Nanobody substitutions at the surface of a RelE/ParE family toxin

The starting design is a 122-residue nanobody that sits against a helix, a strand and nearby loops of its target, a bacterial RelE/ParE family toxin from a type II toxin-antitoxin system. All structures and binding outcomes here are computed, not measured.

Target sequence: MPLYTYVASYRGSTCAVQGSYSNYKGFAPQALAQIPDGALPGLTPAIRKDLAKAWGEWEQVPELSRVWRISFKVGDHEMIVYAVETRS

Starting nanobody: DVQLVESGGGLVQPGGSLRLSCAASGRTISNLNMGWFRQAPGKEREFIGAISSSGYITYYALSEKGRFTISRDNSKNTLYLQMNSLRPEDTAVYYCAATDEGFPKLRNAKYWGQGTLVTVSS

Numbering is sequential along each chain, with no antibody scheme. The binder's CDR2 makes backbone hydrogen bonds with target Lys73 and Gly75, sets Ile57 between helix and strand, and hydrogen-bonds to target Asp50 through Ser52 and Ser54. CDR3 lies along target Lys53 to Glu57.

1. I57W and P104L replace an isoleucine touching target Asp50, Leu51, Ala54, Phe72 and Val74, and a proline resting on target Trp55. Should they be adopted, the target is predicted to be held more weakly. No reliable pose emerges; tryptophan may be too large for the isoleucine's niche.

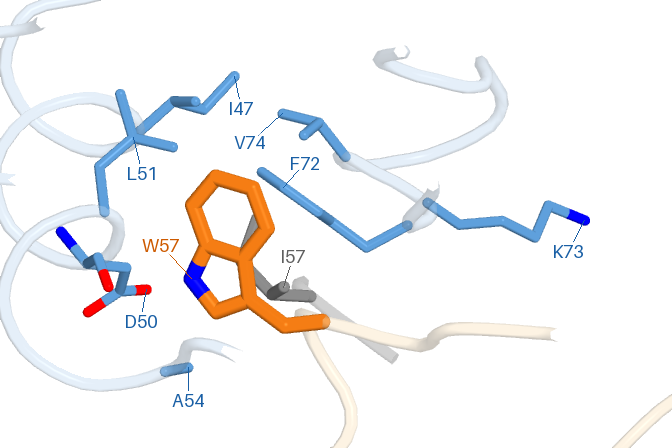
I57W near target Leu51, Phe72 and Val74, with the old side chain gray, the new one orange and target residues blue. In every panel, a dashed line is a polar contact in that particular model; the text follows the consensus of the predictions, so the two can differ.

2. T58D and Y59L alter a threonine backbone-paired with target Lys73 and a tyrosine contacting target Gly56, Glu57 and Phe72. They leave the predicted hold looser than the starting design's. The binder's placement is uncertain, but lost aromatic packing could contribute.

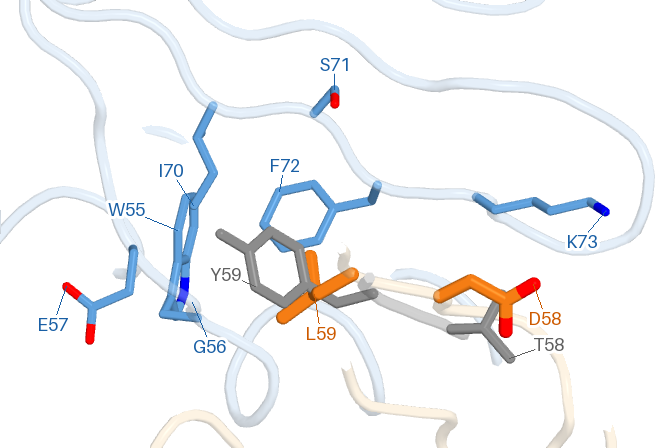
Y59L and T58D beside target Glu57, Phe72 and Lys73.

3. Y56N changes a tyrosine touching target Ile47 and Gly75, while I57W again replaces the isoleucine between helix and strand. Predicted binding worsens. There is no dependable pose, and suspicion falls on the tryptophan shared with variant 1.

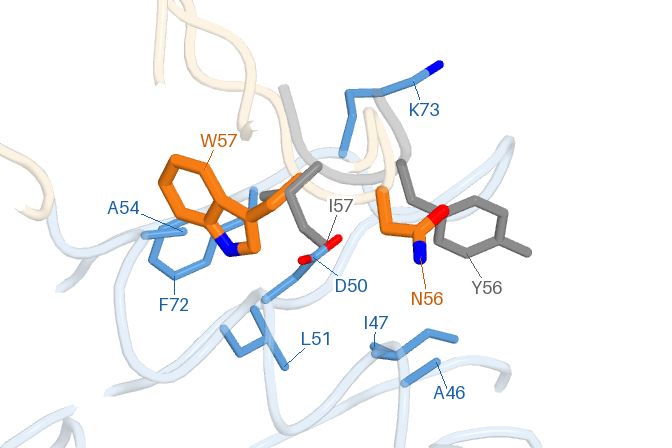
I57W and Y56N laid onto the earlier pose, near target Ile47, Leu51 and Phe72.

4. Y56N now comes with T58I, at positions backbone-bonded to target Gly75 and Lys73 respectively. Under this pair, the modelled interface becomes far stronger, making it the running best. Both backbone bonds persist and Ile58 lies against target Lys73, although the tyrosine's packing and binder Ser52's hydrogen bond disappear. Isoleucine plausibly suits both the strand geometry and the lysine's aliphatic stem, but neither substitution is isolated.

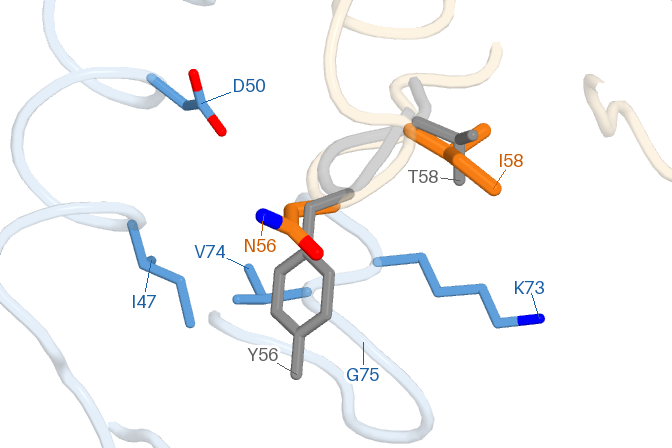
Y56N and T58I with target Ile47, Lys73 and Gly75.

5. Y59W and R107H replace the tyrosine lying on target Gly56, Ile70 and Phe72, and the arginine salt-bridged to target Glu57. Seemingly, affinity is far lower than the running best's, as computed. No pose is trustworthy, though histidine probably lacks the reach and charge for that bridge.

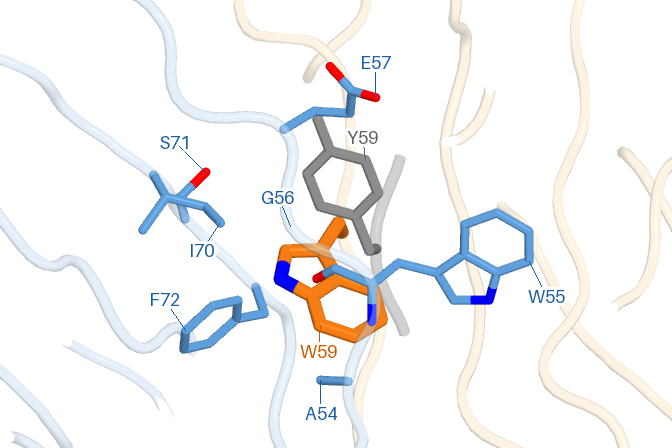
Y59W among target Gly56, Ile70 and Phe72.

6. F103Y alters a phenylalanine touching target Ala54 and backbone-bonded to target Lys53; R107K shortens the salt-bridging arginine. This mutant is expected to bind far less avidly than the running best. Tyr103 moves onto target Trp55 and Gly56, and binder Asn33 also meets that tryptophan, but Lys107 finds no lasting partner. Charge alone apparently cannot preserve the bridge.

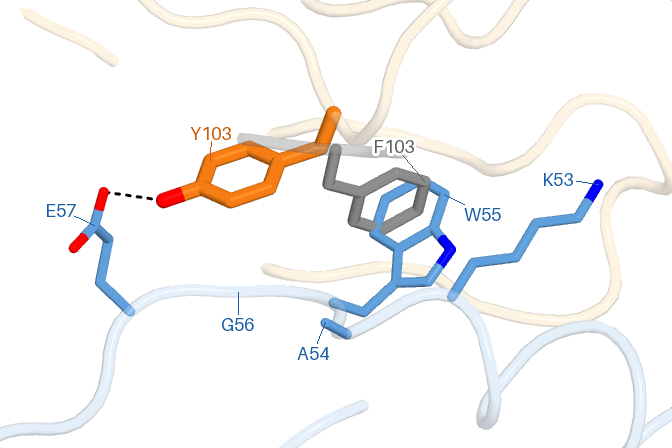
F103Y beside target Lys53, Trp55 and Gly56.

7. Y59S and F103L remove the rings resting on target Phe72 and Ala54 respectively. Should they be adopted, the predicted grip will be much weaker. The binder shifts: Ser59 bonds to target Ser71's backbone and still touches Phe72, while Leu103 only grazes target Trp55. Binder Phe47 meets target Glu57, and binder Lys65 approaches target Arg69, probably adding repulsion.

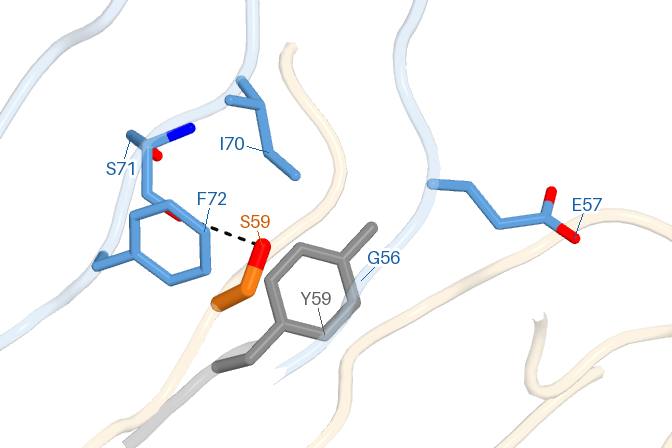
Y59S with target Ser71 and Phe72.

8. S54Y and F103E change a serine hydrogen-bonded to target Asp50 and the phenylalanine on target Ala54. They leave the computed hold far looser. With no settled pose, crowding near the aspartate and charge at a nonpolar contact are only guesses.

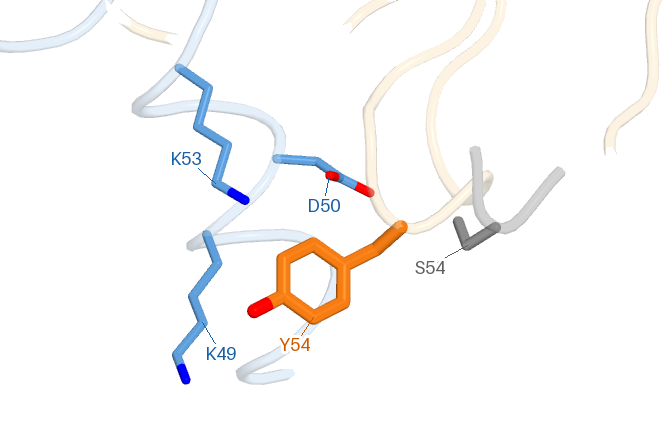
S54Y near target Lys49, Asp50 and Lys53.

9. N56Y restores tyrosine where asparagine pairs with target Gly75, and F103S strips the ring from target Ala54. Modelled binding worsens sharply. No convincing complex forms to show which substitution is responsible.

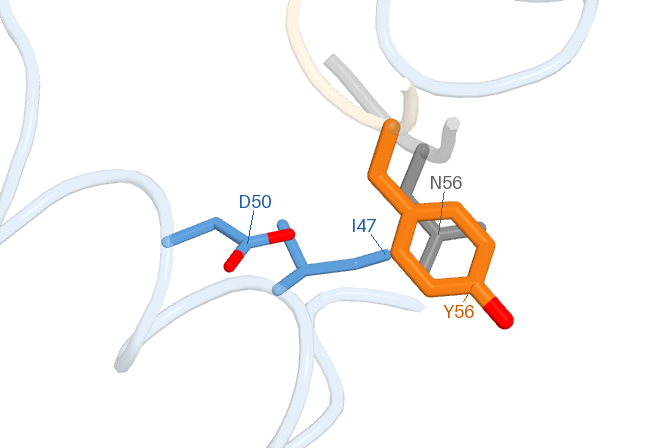
N56Y beside target Ile47 and Asp50.

10. N33Y replaces an asparagine just brushing target Lys53, alongside the same N56Y reversion by target Gly75. Under these, the predicted interface becomes weaker. Yet Tyr33 bonds to target Asp50 and leans on Lys53, Tyr56 regains target Ile47, and binder Ser52 recovers its hydrogen bond. The contacts do not explain the loss.

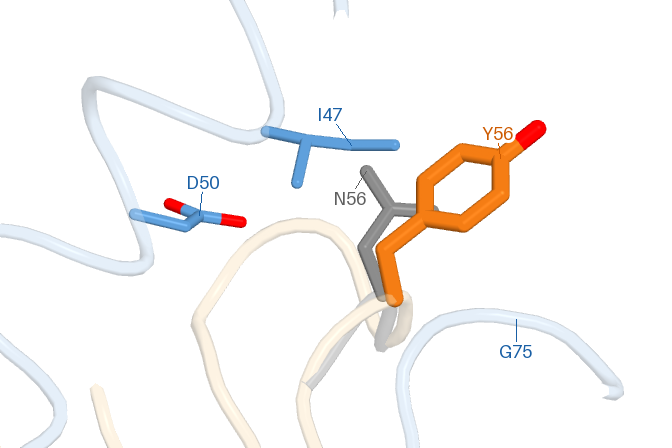
N56Y with target Ile47, Asp50 and Gly75.

11. I58M and F103V replace the isoleucine against target Lys73 and the phenylalanine against target Ala54. Computed affinity appears far below the running best's. The pose is unresolved; losing β-branching at binder position 58 may loosen the strand pairing.

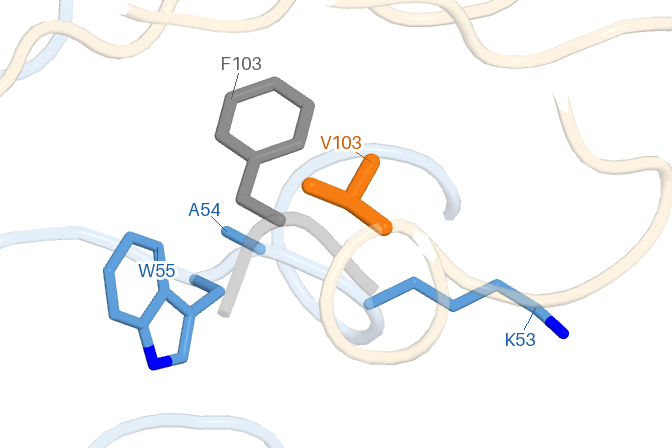
F103V near target Lys53, Ala54 and Trp55.

12. N56F and I57Y change the asparagine paired with target Gly75 and the isoleucine against target Leu51 and Phe72. The mutant is predicted to bind far less avidly. It cannot be placed reliably, consistent with position 57 having little room for rings.

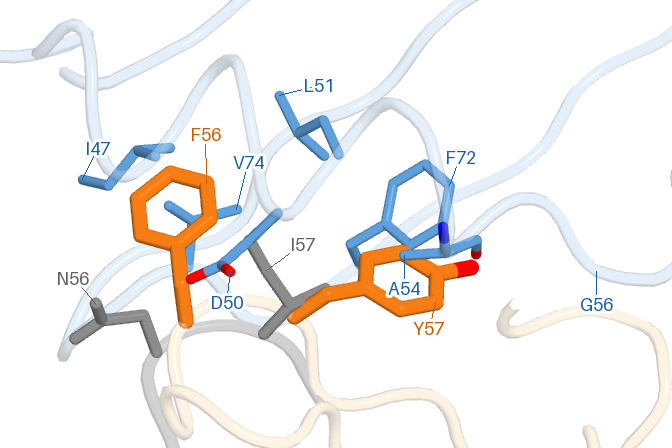
I57Y and N56F laid onto the earlier pose, near target Ile47, Leu51 and Phe72.

13. N33Y, at the glancing contact with target Lys53, joins S54T, at the hydrogen bond to target Asp50. Should both be adopted, the target is expected to be held about equally tightly, so variant 4 stays. Tyr33 rests on the lysine and Thr54 keeps the bond. This hints that N56Y was the liability in variant 10.

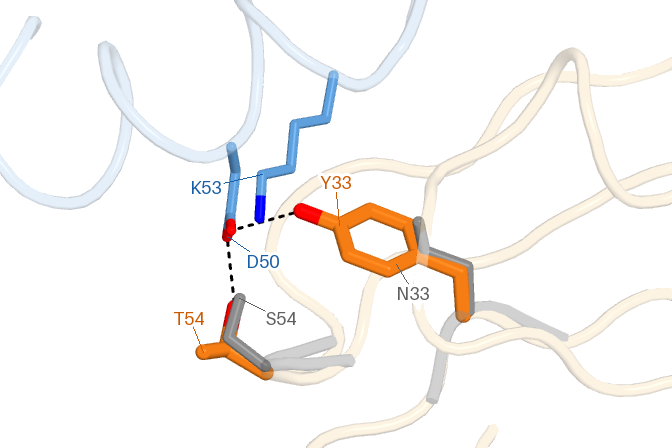
S54T and N33Y with target Asp50 and Lys53.

14. S54T, again at target Asp50, accompanies I57V, which trims the isoleucine between helix and strand. They leave the predicted hold tighter, and both are carried forward. Thr54 keeps its hydrogen bond, binder Ser52 regains its own, and Val57 touches target Asp50, Leu51 and Phe72. The smaller side chain may let CDR2 seat more comfortably.

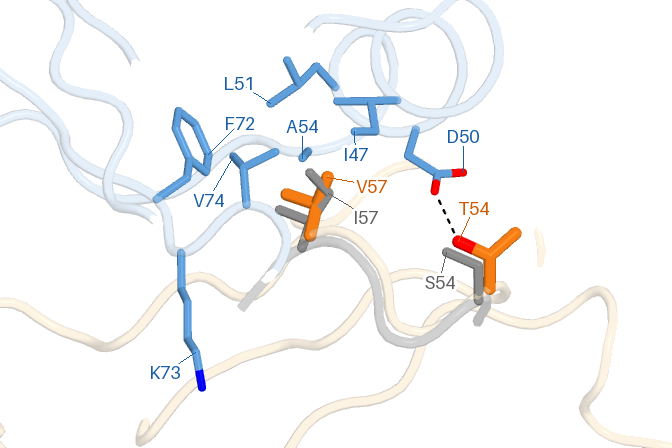
I57V and S54T among target Asp50, Leu51 and Phe72.

15. N56W and F103R replace an asparagine now touching target Ile47 and a phenylalanine spanning target Ala54 and Trp55. Predicted binding worsens greatly. No clear pose results; bulk at the first site or charge at the second could be responsible.

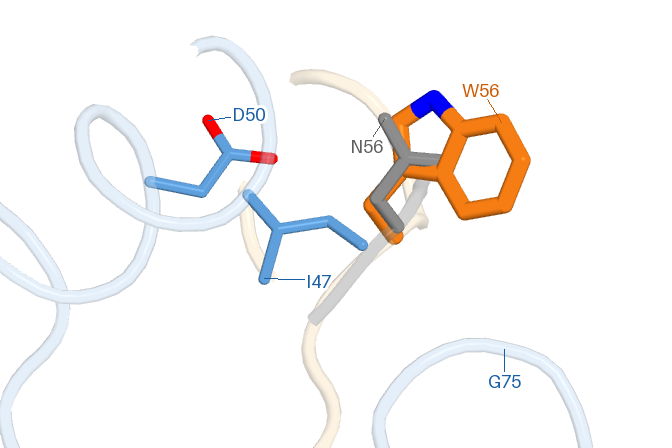
N56W near target Ile47, Asp50 and Gly75.

16. S52F replaces a serine bonded to target Asp50, and F103Q the ring on target Ala54 and Trp55. Under these, the modelled interface becomes stronger, giving a new running best. Phe52 covers target Asp50, Ala54 and Trp55, while Gln103 makes no persistent contact, so CDR2 seems to take over the aromatic role from CDR3. Binder Ser53's backbone bonds to target Asp50 and Thr54 engages target Ala46, although Ile58 loses its side-chain packing.

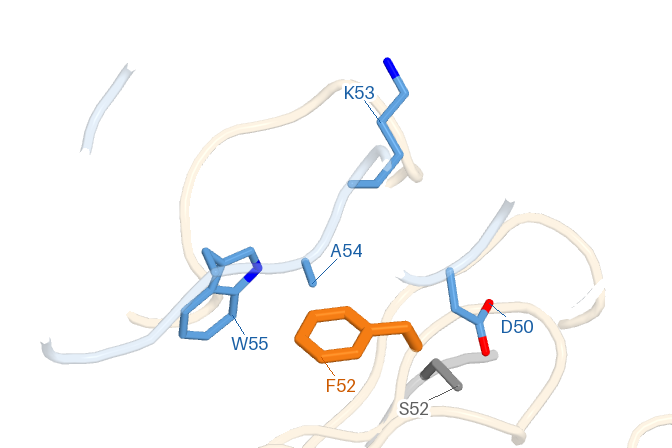
S52F with target Asp50, Ala54 and Trp55.

17. F52S and I58T revert the ring on target Ala54 and Trp55 and the isoleucine paired with target Lys73. Predicted affinity looks far lower than the running best's. No credible pose remains, perhaps because neither binder position 52 nor 103 now offers that patch a ring.

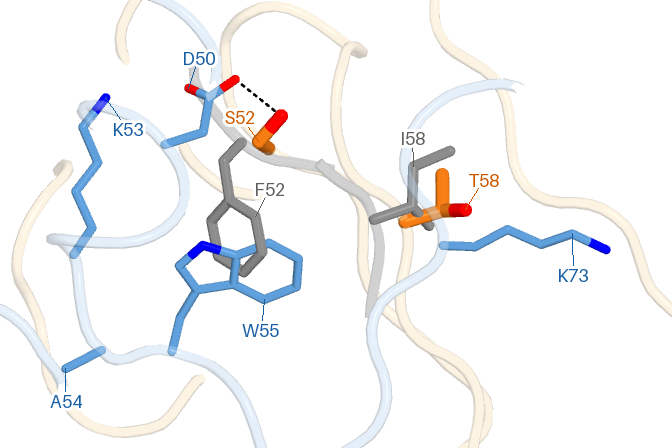
F52S and I58T near target Ala54, Trp55 and Lys73.

18. I58L alters the same strand-pairing isoleucine, and E101L removes a glutamate salt-bridged to target Lys49. This mutant is expected to bind much less avidly. Its placement is doubtful, and either the lost β-branching or the lost charge could matter.

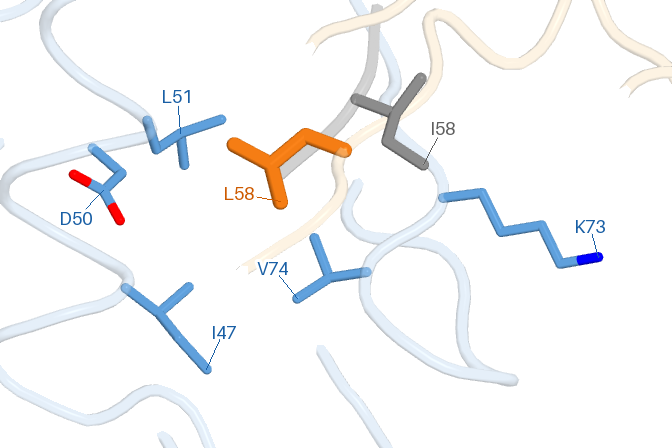
I58L beside target Lys73 and Val74.

19. S53P and N56L replace two residues whose backbones bond to target Asp50, the asparagine also contacting target Ile47 and Gly75. Should they be adopted, the target is predicted to be held far more tightly, and both are kept. Pro53 rests on target Asp50 and Lys53, while Leu56 retains its backbone bonds and covers target Ala46 and Ile47. Binder Asn31 and Arg107 gain contacts with target Lys53 and Trp55 respectively, though Thr54 loses its bond to target Ala46. Proline may stiffen the loop while leucine matches the nonpolar helix surface.

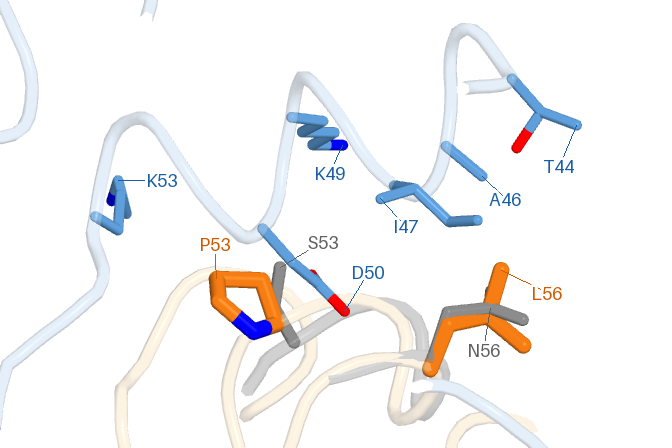
N56L and S53P with target Ala46, Ile47, Asp50 and Lys53.

Variant 19 is the best overall and is predicted to bind far better than the start, carrying S52F, S53P, S54T, Y56L, I57V, T58I and F103Q.

Final nanobody: DVQLVESGGGLVQPGGSLRLSCAASGRTISNLNMGWFRQAPGKEREFIGAIFPTGLVIYYALSEKGRFTISRDNSKNTLYLQMNSLRPEDTAVYYCAATDEGQPKLRNAKYWGQGTLVTVSS

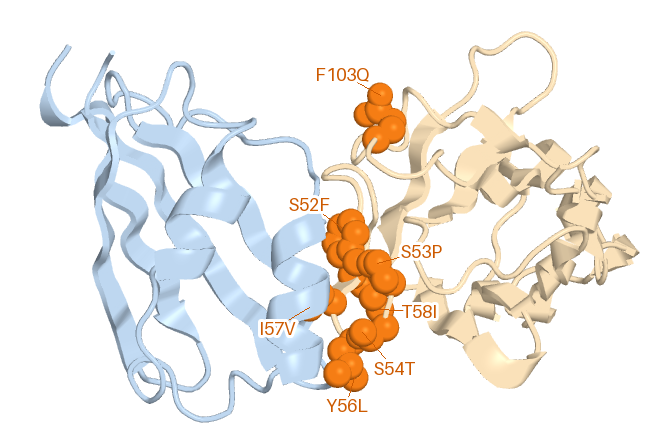
The final complex, with the target pale blue, the binder pale orange and side chains that differ from the start as orange spheres.

The predictions favor an interface carried by CDR2. Target Asp50 takes hydrogen bonds from a small hydroxyl residue at binder position 54 and from the backbone of positions 54 to 57. Around it, the preferred binder side chains are nonpolar: phenylalanine at 52 against target Ala54 and Trp55, proline at 53, leucine at 56 and compact valine at 57. Binder Ile58 pairs with the target strand, Tyr59 covers target Ile70 and Phe72, and Arg107 bridges to target Glu57.

The predictions disfavor aromatic rings at binder positions 56 and 57, replacing Ile58, Tyr59 or Arg107, and giving up Phe103 without a ring at 52. Because every substitution came with a partner, these single-position preferences remain inferences.